# Varying a nanobody against RsfS

A tryptophan set in a β-strand is the most distinctive residue of the site considered here, on ribosomal silencing factor RsfS from Bacteroidota.

Target sequence: MVKTVKDPLVSKLTKALKSKKAQNILVLDMRETGQNVCDFFIICHGTSGVQAQGIAENSIRELRKEEGFKPIQVEGLANAEWILVDYGNVVAHIFREDMREFFRLEDLWADAKITTV

Starting nanobody: QVQLVESGGGLVQAGGSLRLSCAASGFTDTYYIMGWYRQAPGKQRELVAAINNRGNTLYGDSVKGRFTISRGNAKNTVYLQMNSLSVEDTAVYYCARLDLRGIRGLDRSDFKYWGQGTQVTVSS

Co-folded model of the target and the binder:
Amino acid sequence: MVKTVKDPLVSKLTKALKSKKAQNILVLDMRETGQNVCDFFIICHGTSGVQAQGIAENSIRELRKEEGFKPIQVEGLANAEWILVDYGNVVAHIFREDMREFFRLEDLWADAKITTV
Amino acid sequence: QVQLVESGGGLVQAGGSLRLSCAASGFTDTYYIMGWYRQAPGKQRELVAAINNRGNTLYGDSVKGRFTISRGNAKNTVYLQMNSLSVEDTAVYYCARLDLRGIRGLDRSDFKYWGQGTQVTVSS
Repeated sequence: MVKTVKDPLVSKLTKALKSKKAQNILVLDMRETGQNVCDFFIICHGTSGVQAQGIAENSIRELRKEEGFKPIQVEGLANAEWILVDYGNVVAHIFREDMREFFRLEDLWADAKITTV
Repeated sequence: QVQLVESGGGLVQAGGSLRLSCAASGFTDTYYIMGWYRQAPGKQRELVAAINNRGNTLYGDSVKGRFTISRGNAKNTVYLQMNSLSVEDTAVYYCARLDLRGIRGLDRSDFKYWGQGTQVTVSS
């Protein structure tokens, strides 16, 4: 029986997010949904905009420095309500907590396989 | 084909109330956010209120406690009840919609659909 191999970028990115105390980190496996936007979403939050911004900036810096991963796109960093860090097949969503609760992005993709980190 | 139509704007005295409506037509996605933005002369467009497809709401700080966003029974109409109006509430009010499936970004440009706007003028 062959198990699904974990994505190394997902593993390294979740580690970086955890190191800056990102809250409630979820990995959504999008590969089996009816819409292939990407392979994985990672969803988490900070308790404030400043914390969310710090989480995002730290993760980008760590992945670039240690692992050589560079994002294709970073959006929303300045206002820090919903920060997107796009690596292509993996997209990280770092929310301010109230905006995460308003958007409820993980509920939108309830047909994805969800793993708590 | 898709359309957002605002109504209910007008002239009102300070301390008064208005109720704005936004009717959406032609949309098929059930995963969306609808909201109200406003723009006063010389100012940037700002969020007033938003409501998701489950009924959760979000308000701008300057209107919290005075304004209430709600959905109509048919789910294609949103309302903005505006109470205790002041001159600072004078603006063009826009209905906006964001369809949530398939998005990747957070930019305000992700609100793809905008109404034409309705003028609210609060006199002293």

Every structure and every change in binding below comes from calculation, and none has been measured. Each candidate is made from the running best and compared with it. Mutations are always in the nanobody, whose binding loops are CDR1, CDR2 and CDR3. Numbering is sequential along each chain and follows no antibody scheme.

## 1. p.Gly102Glu + p.Arg104Lys

The starting nanobody cannot be placed reliably on the target, so its contacts are unknown. What happens when CDR3 gains an acid and trades one base for another?

Result: The prediction is essentially unchanged, and the pose is still uncertain. The start remains the running best.

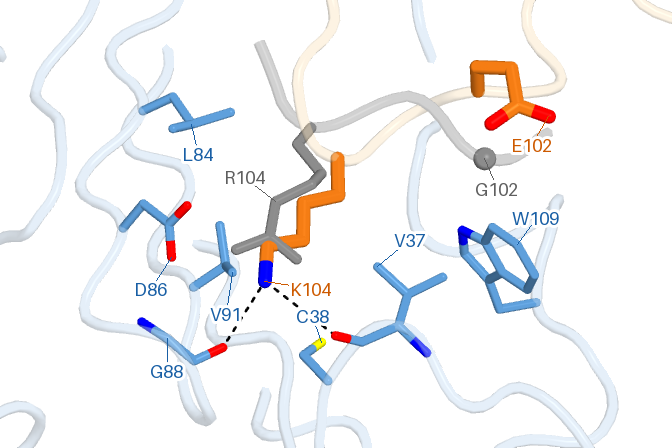
Close-up of p.Gly102Glu + p.Arg104Lys, with old side chains gray, new ones orange, and target residues, including Leu84, Asp86 and Trp109, blue. These views use one predicted model apiece and draw its polar contacts as dashes; the text goes by what most predictions agree on, which may be fewer bonds.

## 2. p.Ile33Asp

How does a negative charge fare in place of a hydrophobic CDR1 residue?

Result: The predicted effect is negative. With no dependable pose, contacts cannot explain why.

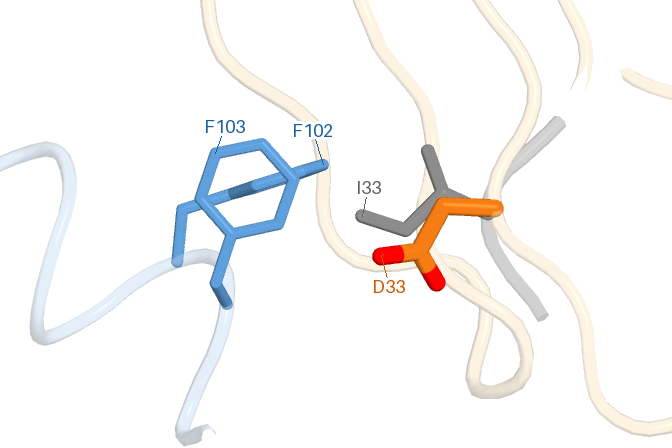
The p.Ile33Asp site with target Phe102 and Phe103.

## 3. p.Asn56Leu + p.Leu98Ile + p.Arg101Trp + p.Arg104Trp

What if CDR2 gains a leucine, while CDR3 swaps a leucine for its isomer and two arginines for tryptophans?

Result: The calculation disfavors this set. Its placement is unresolved, and so is the cause.

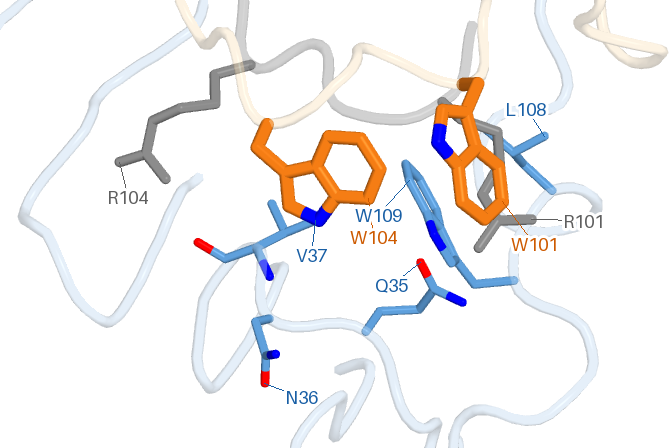
Shown are p.Arg101Trp + p.Arg104Trp and target Val37, Leu108 and Trp109, with the earlier nanobody superposed on the new pose.

## 4. p.Ile33Arg + p.Leu100Ile

What comes of a positive charge in CDR1 together with a β-branched side chain in CDR3?

Result: This candidate is expected to be a weaker binder than the start, again without a pose to interpret.

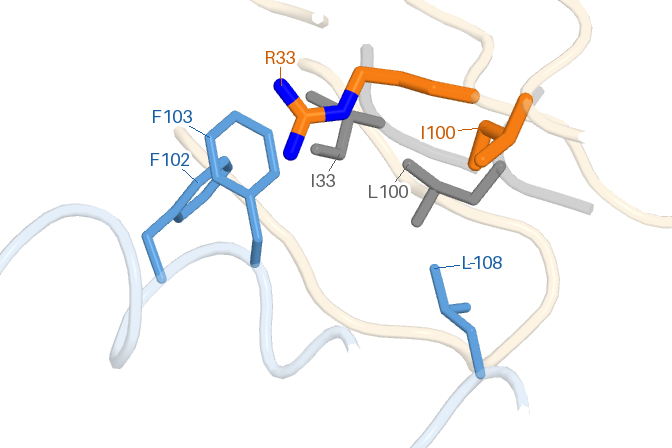
View of p.Ile33Arg + p.Leu100Ile with target Phe102, Phe103 and Leu108.

## 5. p.Ile33Val + p.Asn52Thr + p.Leu98Gly + p.Gly105Ser

Here a CDR1 side chain shortens, CDR2 takes a threonine, and CDR3 loses one side chain and gains another. How does the combination compare with the start?

Result: The modelled interface improves greatly, and this becomes the running best. A well-defined pose appears, with nanobody Val33 and Thr52 against target Phe102. The new Ser105 hydrogen-bonds to target Asn79 and touches target Glu81, while Gly98 makes no lasting contact.

Compact side chains may leave room for the phenyl ring, and serine offers a hydroxyl that glycine lacks. The four mutations arrive together, however, so none can be credited alone.

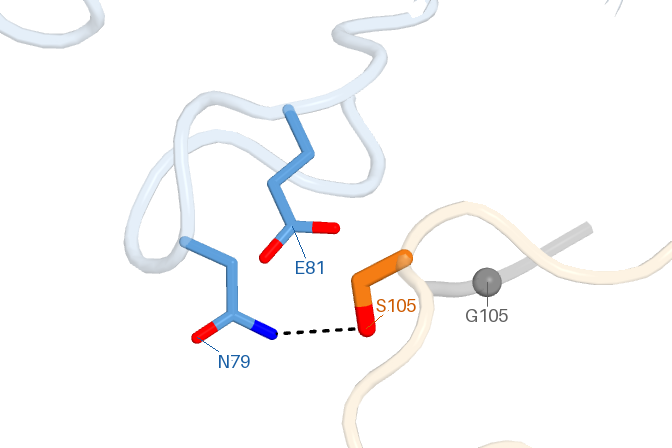
The p.Gly105Ser site with target Asn79 and Glu81, the earlier nanobody superposed on the new pose.

## 6. p.Arg104Ile

In CDR3, Arg104 forms a salt bridge with target Glu75 and lies against target Trp82, to which it is also hydrogen-bonded backbone to backbone. What does isoleucine do here?

Result: The modelled interaction gets much weaker. Isoleucine touches both residues, but the salt bridge and backbone bond disappear. Nanobody Ser105 also loses target Asn79, and nanobody Leu58 loses target Met99. A new salt bridge from nanobody Arg54 to target Asp107 does not compensate. The charge pair at position 104 probably holds the loop in register with the target strand.

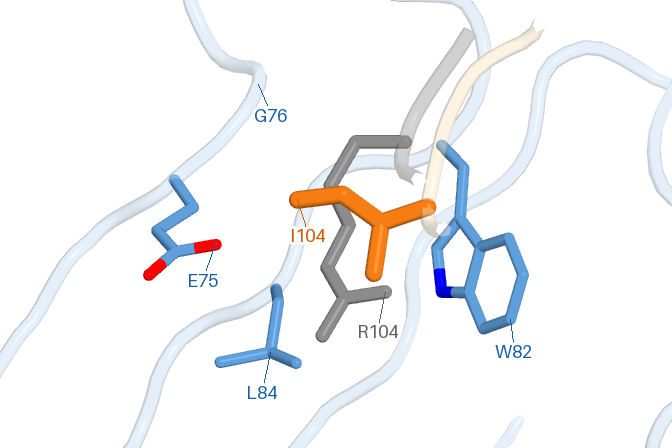
Close-up of p.Arg104Ile with target Glu75, Gly76, Trp82 and Leu84.

## 7. p.Tyr31Leu + p.Arg101Asn

Tyr31 in CDR1 rests on target Leu108, and Arg101 in CDR3 on target Trp109. What follows when both become smaller?

Result: The pair is favored by the calculation and is carried forward. Leu31 only grazes target Leu108 and Asn101 has no persistent partner, but nanobody Arg104 gains contact with target Gly76. Less bulk may let CDR3 settle, though the contacts explain the gain poorly.

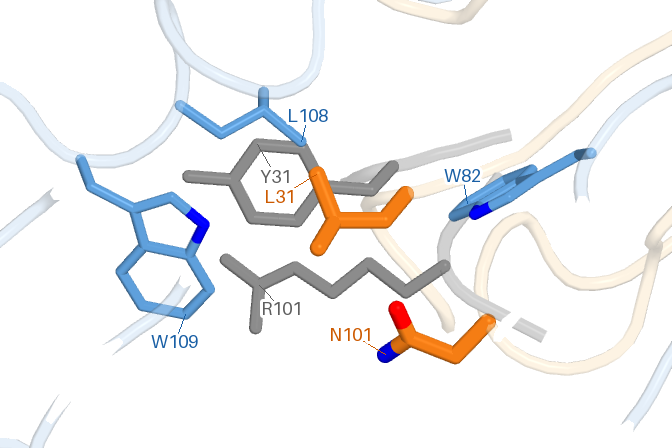
View of p.Tyr31Leu + p.Arg101Asn with target Trp82, Leu108 and Trp109.

## 8. p.Asn56Asp + p.Leu100Trp

Asn56 in CDR2 touches target Phe102 and Arg104, hydrogen-bonding to the backbone of the former. Leu100 in CDR3 meets target Phe103. How do an acid and a large ring fare in their places?

Result: The predicted effect is strongly negative, and the pose becomes unreliable. Aspartate's side chain cannot donate a hydrogen bond, and tryptophan may crowd target Phe103; either could contribute.

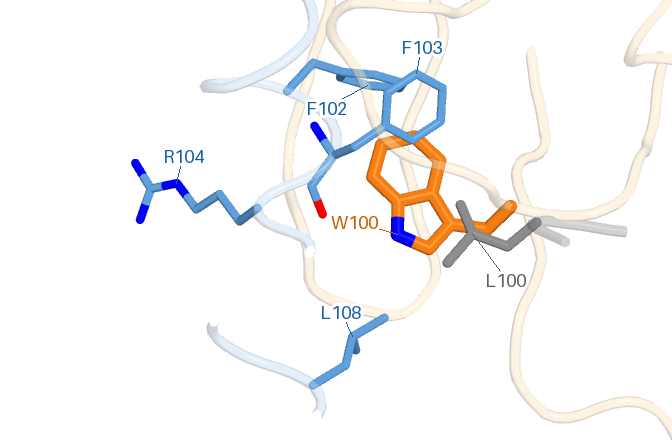
The p.Leu100Trp site, overlaid on the earlier pose, with target Phe102, Phe103, Arg104 and Leu108.

## 9. p.Thr52Ser + p.Asn56Asp

Thr52 and Asn56 of CDR2 both contact target Phe102. What if the same aspartate comes with the removal of threonine's methyl group?

Result: The modelled interface deteriorates sharply. Both residues still touch target Phe102, and Asp56 forms a salt bridge with target Arg104, but its backbone-directed hydrogen bond is gone. Nanobody Arg54 now sits near that same target arginine, and CDR3 loses its hydrogen bonds to target Trp82 and Asn79. One new charge pair apparently cannot replace this network, although neither mutation is tested alone.

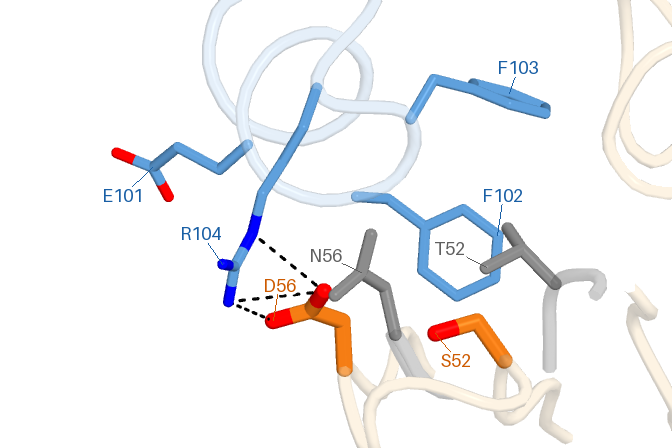
Close-up of p.Thr52Ser + p.Asn56Asp with target Glu101 through Arg104.

## 10. p.Leu100Asn

Leu100 in CDR3 leans on target Phe103. How is a polar residue of similar size received?

Result: A far weaker binder is expected, and no clear pose remains. An amide is probably a poor partner for the phenyl ring, since burying it costs hydrogen bonds to water.

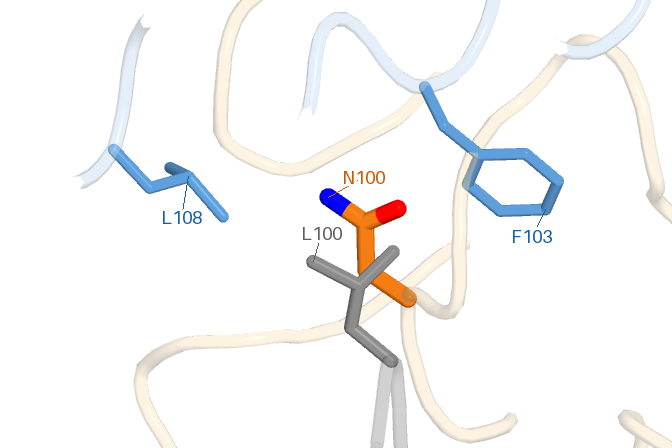
The p.Leu100Asn site, overlaid on the earlier pose, with target Phe103 and Leu108.

## 11. p.Leu58Trp + p.Ser105His

Leu58 in CDR2 covers target Met99 and Phe102, while Ser105 in CDR3 bonds to target Asn79. What happens with rings at both positions?

Result: The calculation heavily disfavors the pair and can no longer place the nanobody with confidence. Crowding at either position is plausible.

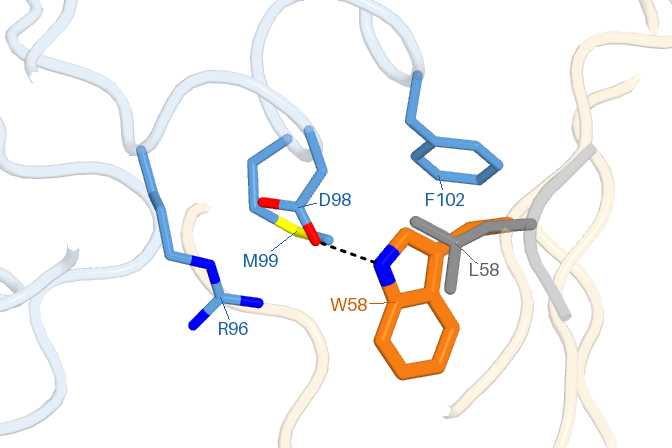
View of p.Leu58Trp with target Arg96, Asp98, Met99 and Phe102.

## 12. p.Thr28Ile + p.Leu58Asn + p.Asn101Tyr + p.Ile103Val

Nanobody Thr28 (CDR1) and Asn101 have no regular partners, Leu58 touches target Met99 and Phe102, and Ile103 (CDR3) touches target Phe103. What is the net effect of changing all four?

Result: The modelled interaction gets weaker. Asn58 and Val103 keep the old contacts, Ile28 stays free, and Tyr101 reaches target Leu105 and Leu108. However, nanobody Asn56 loses its hydrogen bond to the target Phe102 backbone, which may outweigh the added packing.

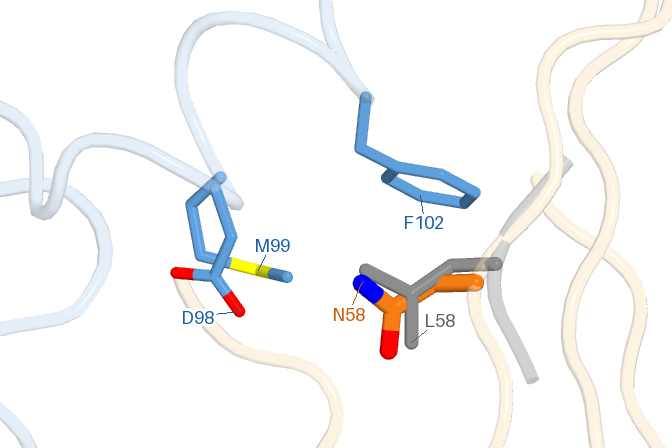
Close-up of p.Leu58Asn with target Asp98, Met99 and Phe102.

## 13. p.Asp29Phe + p.Leu58Asn

Asp29 in CDR1 makes no stable contact. What if it turns aromatic while asparagine again replaces the leucine beside target Met99 and Phe102?

Result: There is a large negative predicted effect. The pose is too uncertain to show which mutation is responsible.

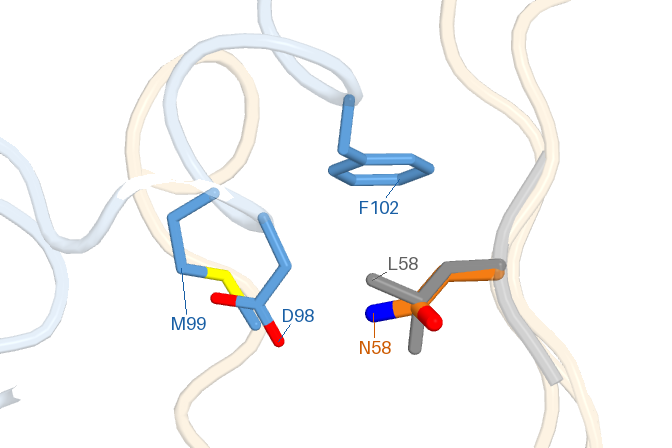
The p.Leu58Asn site, overlaid on the earlier pose, with target Asp98, Met99 and Phe102.

## 14. p.Ala50Leu + p.Leu106Phe

Ala50 in CDR2 touches target Phe102. Leu106 in CDR3 touches target Met99 and Phe102, and its backbone bonds to target Glu81. What does enlarging both do?

Result: The modelled interface deteriorates badly, and the nanobody shifts. Leu50 still meets target Phe102, but Phe106 moves to target Trp82 and Phe103. Despite a new salt bridge from nanobody Arg108 to target Glu81, nanobody Arg104 loses its packing against target Glu75 and Gly76 and its backbone bond to target Trp82. The space around target Phe102 seems too tight for the combined bulk.

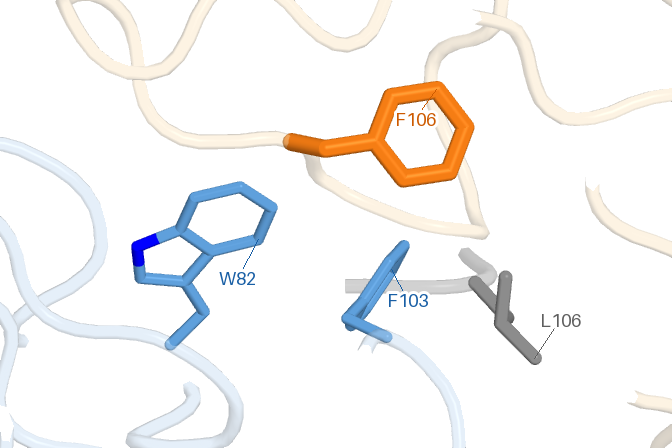
View of p.Leu106Phe with target Trp82 and Phe103, the earlier nanobody superposed on the new pose.

## 15. p.Asn101Leu

Asn101 in CDR3 has no consistent contact with the target. How does a nonpolar residue of similar size compare?

Result: This candidate is expected to be a stronger binder and becomes the running best. Leu101 brushes target Trp82, Leu105 and Leu108. The contacts are light, but leucine probably suits these hydrophobic neighbors better than an amide does.

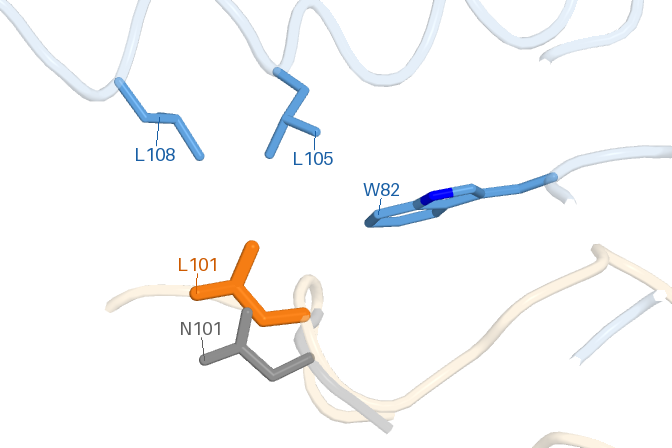
Close-up of p.Asn101Leu with target Trp82, Leu105 and Leu108.

## 16. p.Leu58Gly + p.Asp107Ser

Leu58 in CDR2 now lies against target Asp98, Met99 and Phe102, while Asp107 in CDR3 skims target Asn79. What if the first loses its side chain and the second its charge?

Result: The predicted effect is about neutral, and the running best stands. Gly58 has only a glancing contact with target Phe102, and Ser107 still skims target Asn79. The leucine's packing thus appears dispensable here, so its loss alone is unlikely to explain the earlier setbacks involving position 58.

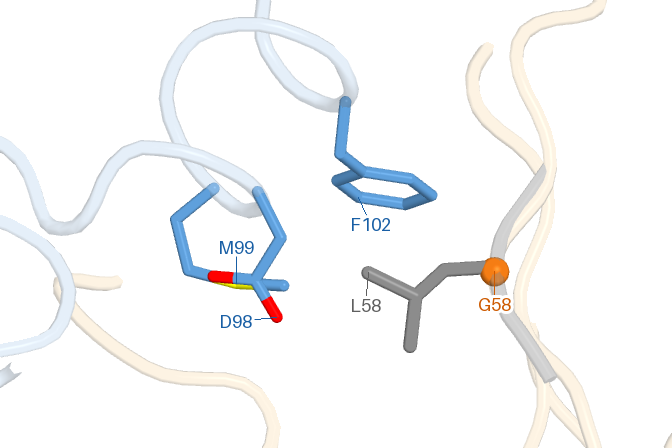
The p.Leu58Gly site with target Asp98, Met99 and Phe102.

## What does this target want from a binder?

The overall best is candidate 15, which is predicted to bind far better than the start. It carries p.Tyr31Leu + p.Ile33Val + p.Asn52Thr + p.Leu98Gly + p.Arg101Leu + p.Gly105Ser.

Final nanobody: QVQLVESGGGLVQAGGSLRLSCAASGFTDTLYVMGWYRQAPGKQRELVAAITNRGNTLYGDSVKGRFTISRGNAKNTVYLQMNSLSVEDTAVYYCARGDLLGIRSLDRSDFKYWGQGTQVTVSS

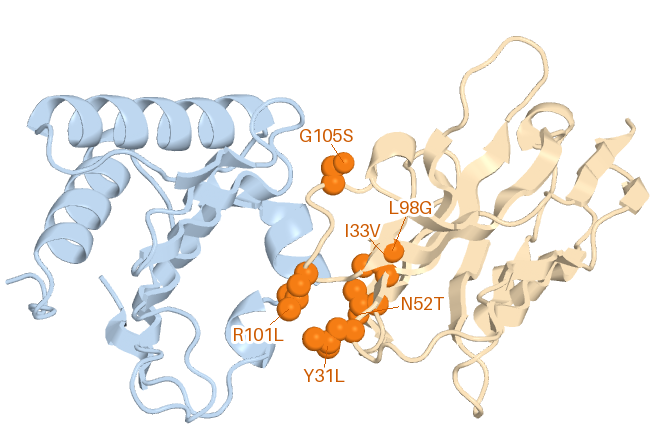
The whole final complex, with the target pale blue, the nanobody pale orange, and side chains that differ from the start as orange spheres.

The predictions favor a close, mostly nonpolar fit around two phenylalanines on a target helix. Target Phe102 is surrounded by the nanobody's compact Val33, Ala50 and Thr52, along with Leu106 and the apparently dispensable Leu58, while the amide of nanobody Asn56 bonds to its backbone. Target Phe103 takes the aliphatic Leu100 and Ile103 of CDR3, and leucine is preferred to asparagine at nanobody position 101.

They also favor a polar anchor along the target's strands and the loop between them. Nanobody Arg104 pairs with target Glu75 and bonds backbone to backbone with target Trp82. Beside it, the small Ser105 hydrogen-bonds to target Asn79, and the Leu106 backbone bonds to target Glu81.

On the evidence of single mutations, the calculation disfavors isoleucine at nanobody position 104, a polar amide at 100 and an acid at 33. Less certainly, because these come only in combinations, it disfavors aspartate at 56, asparagine at 58, and extra bulk at 50, 58, 100, 105 or 106.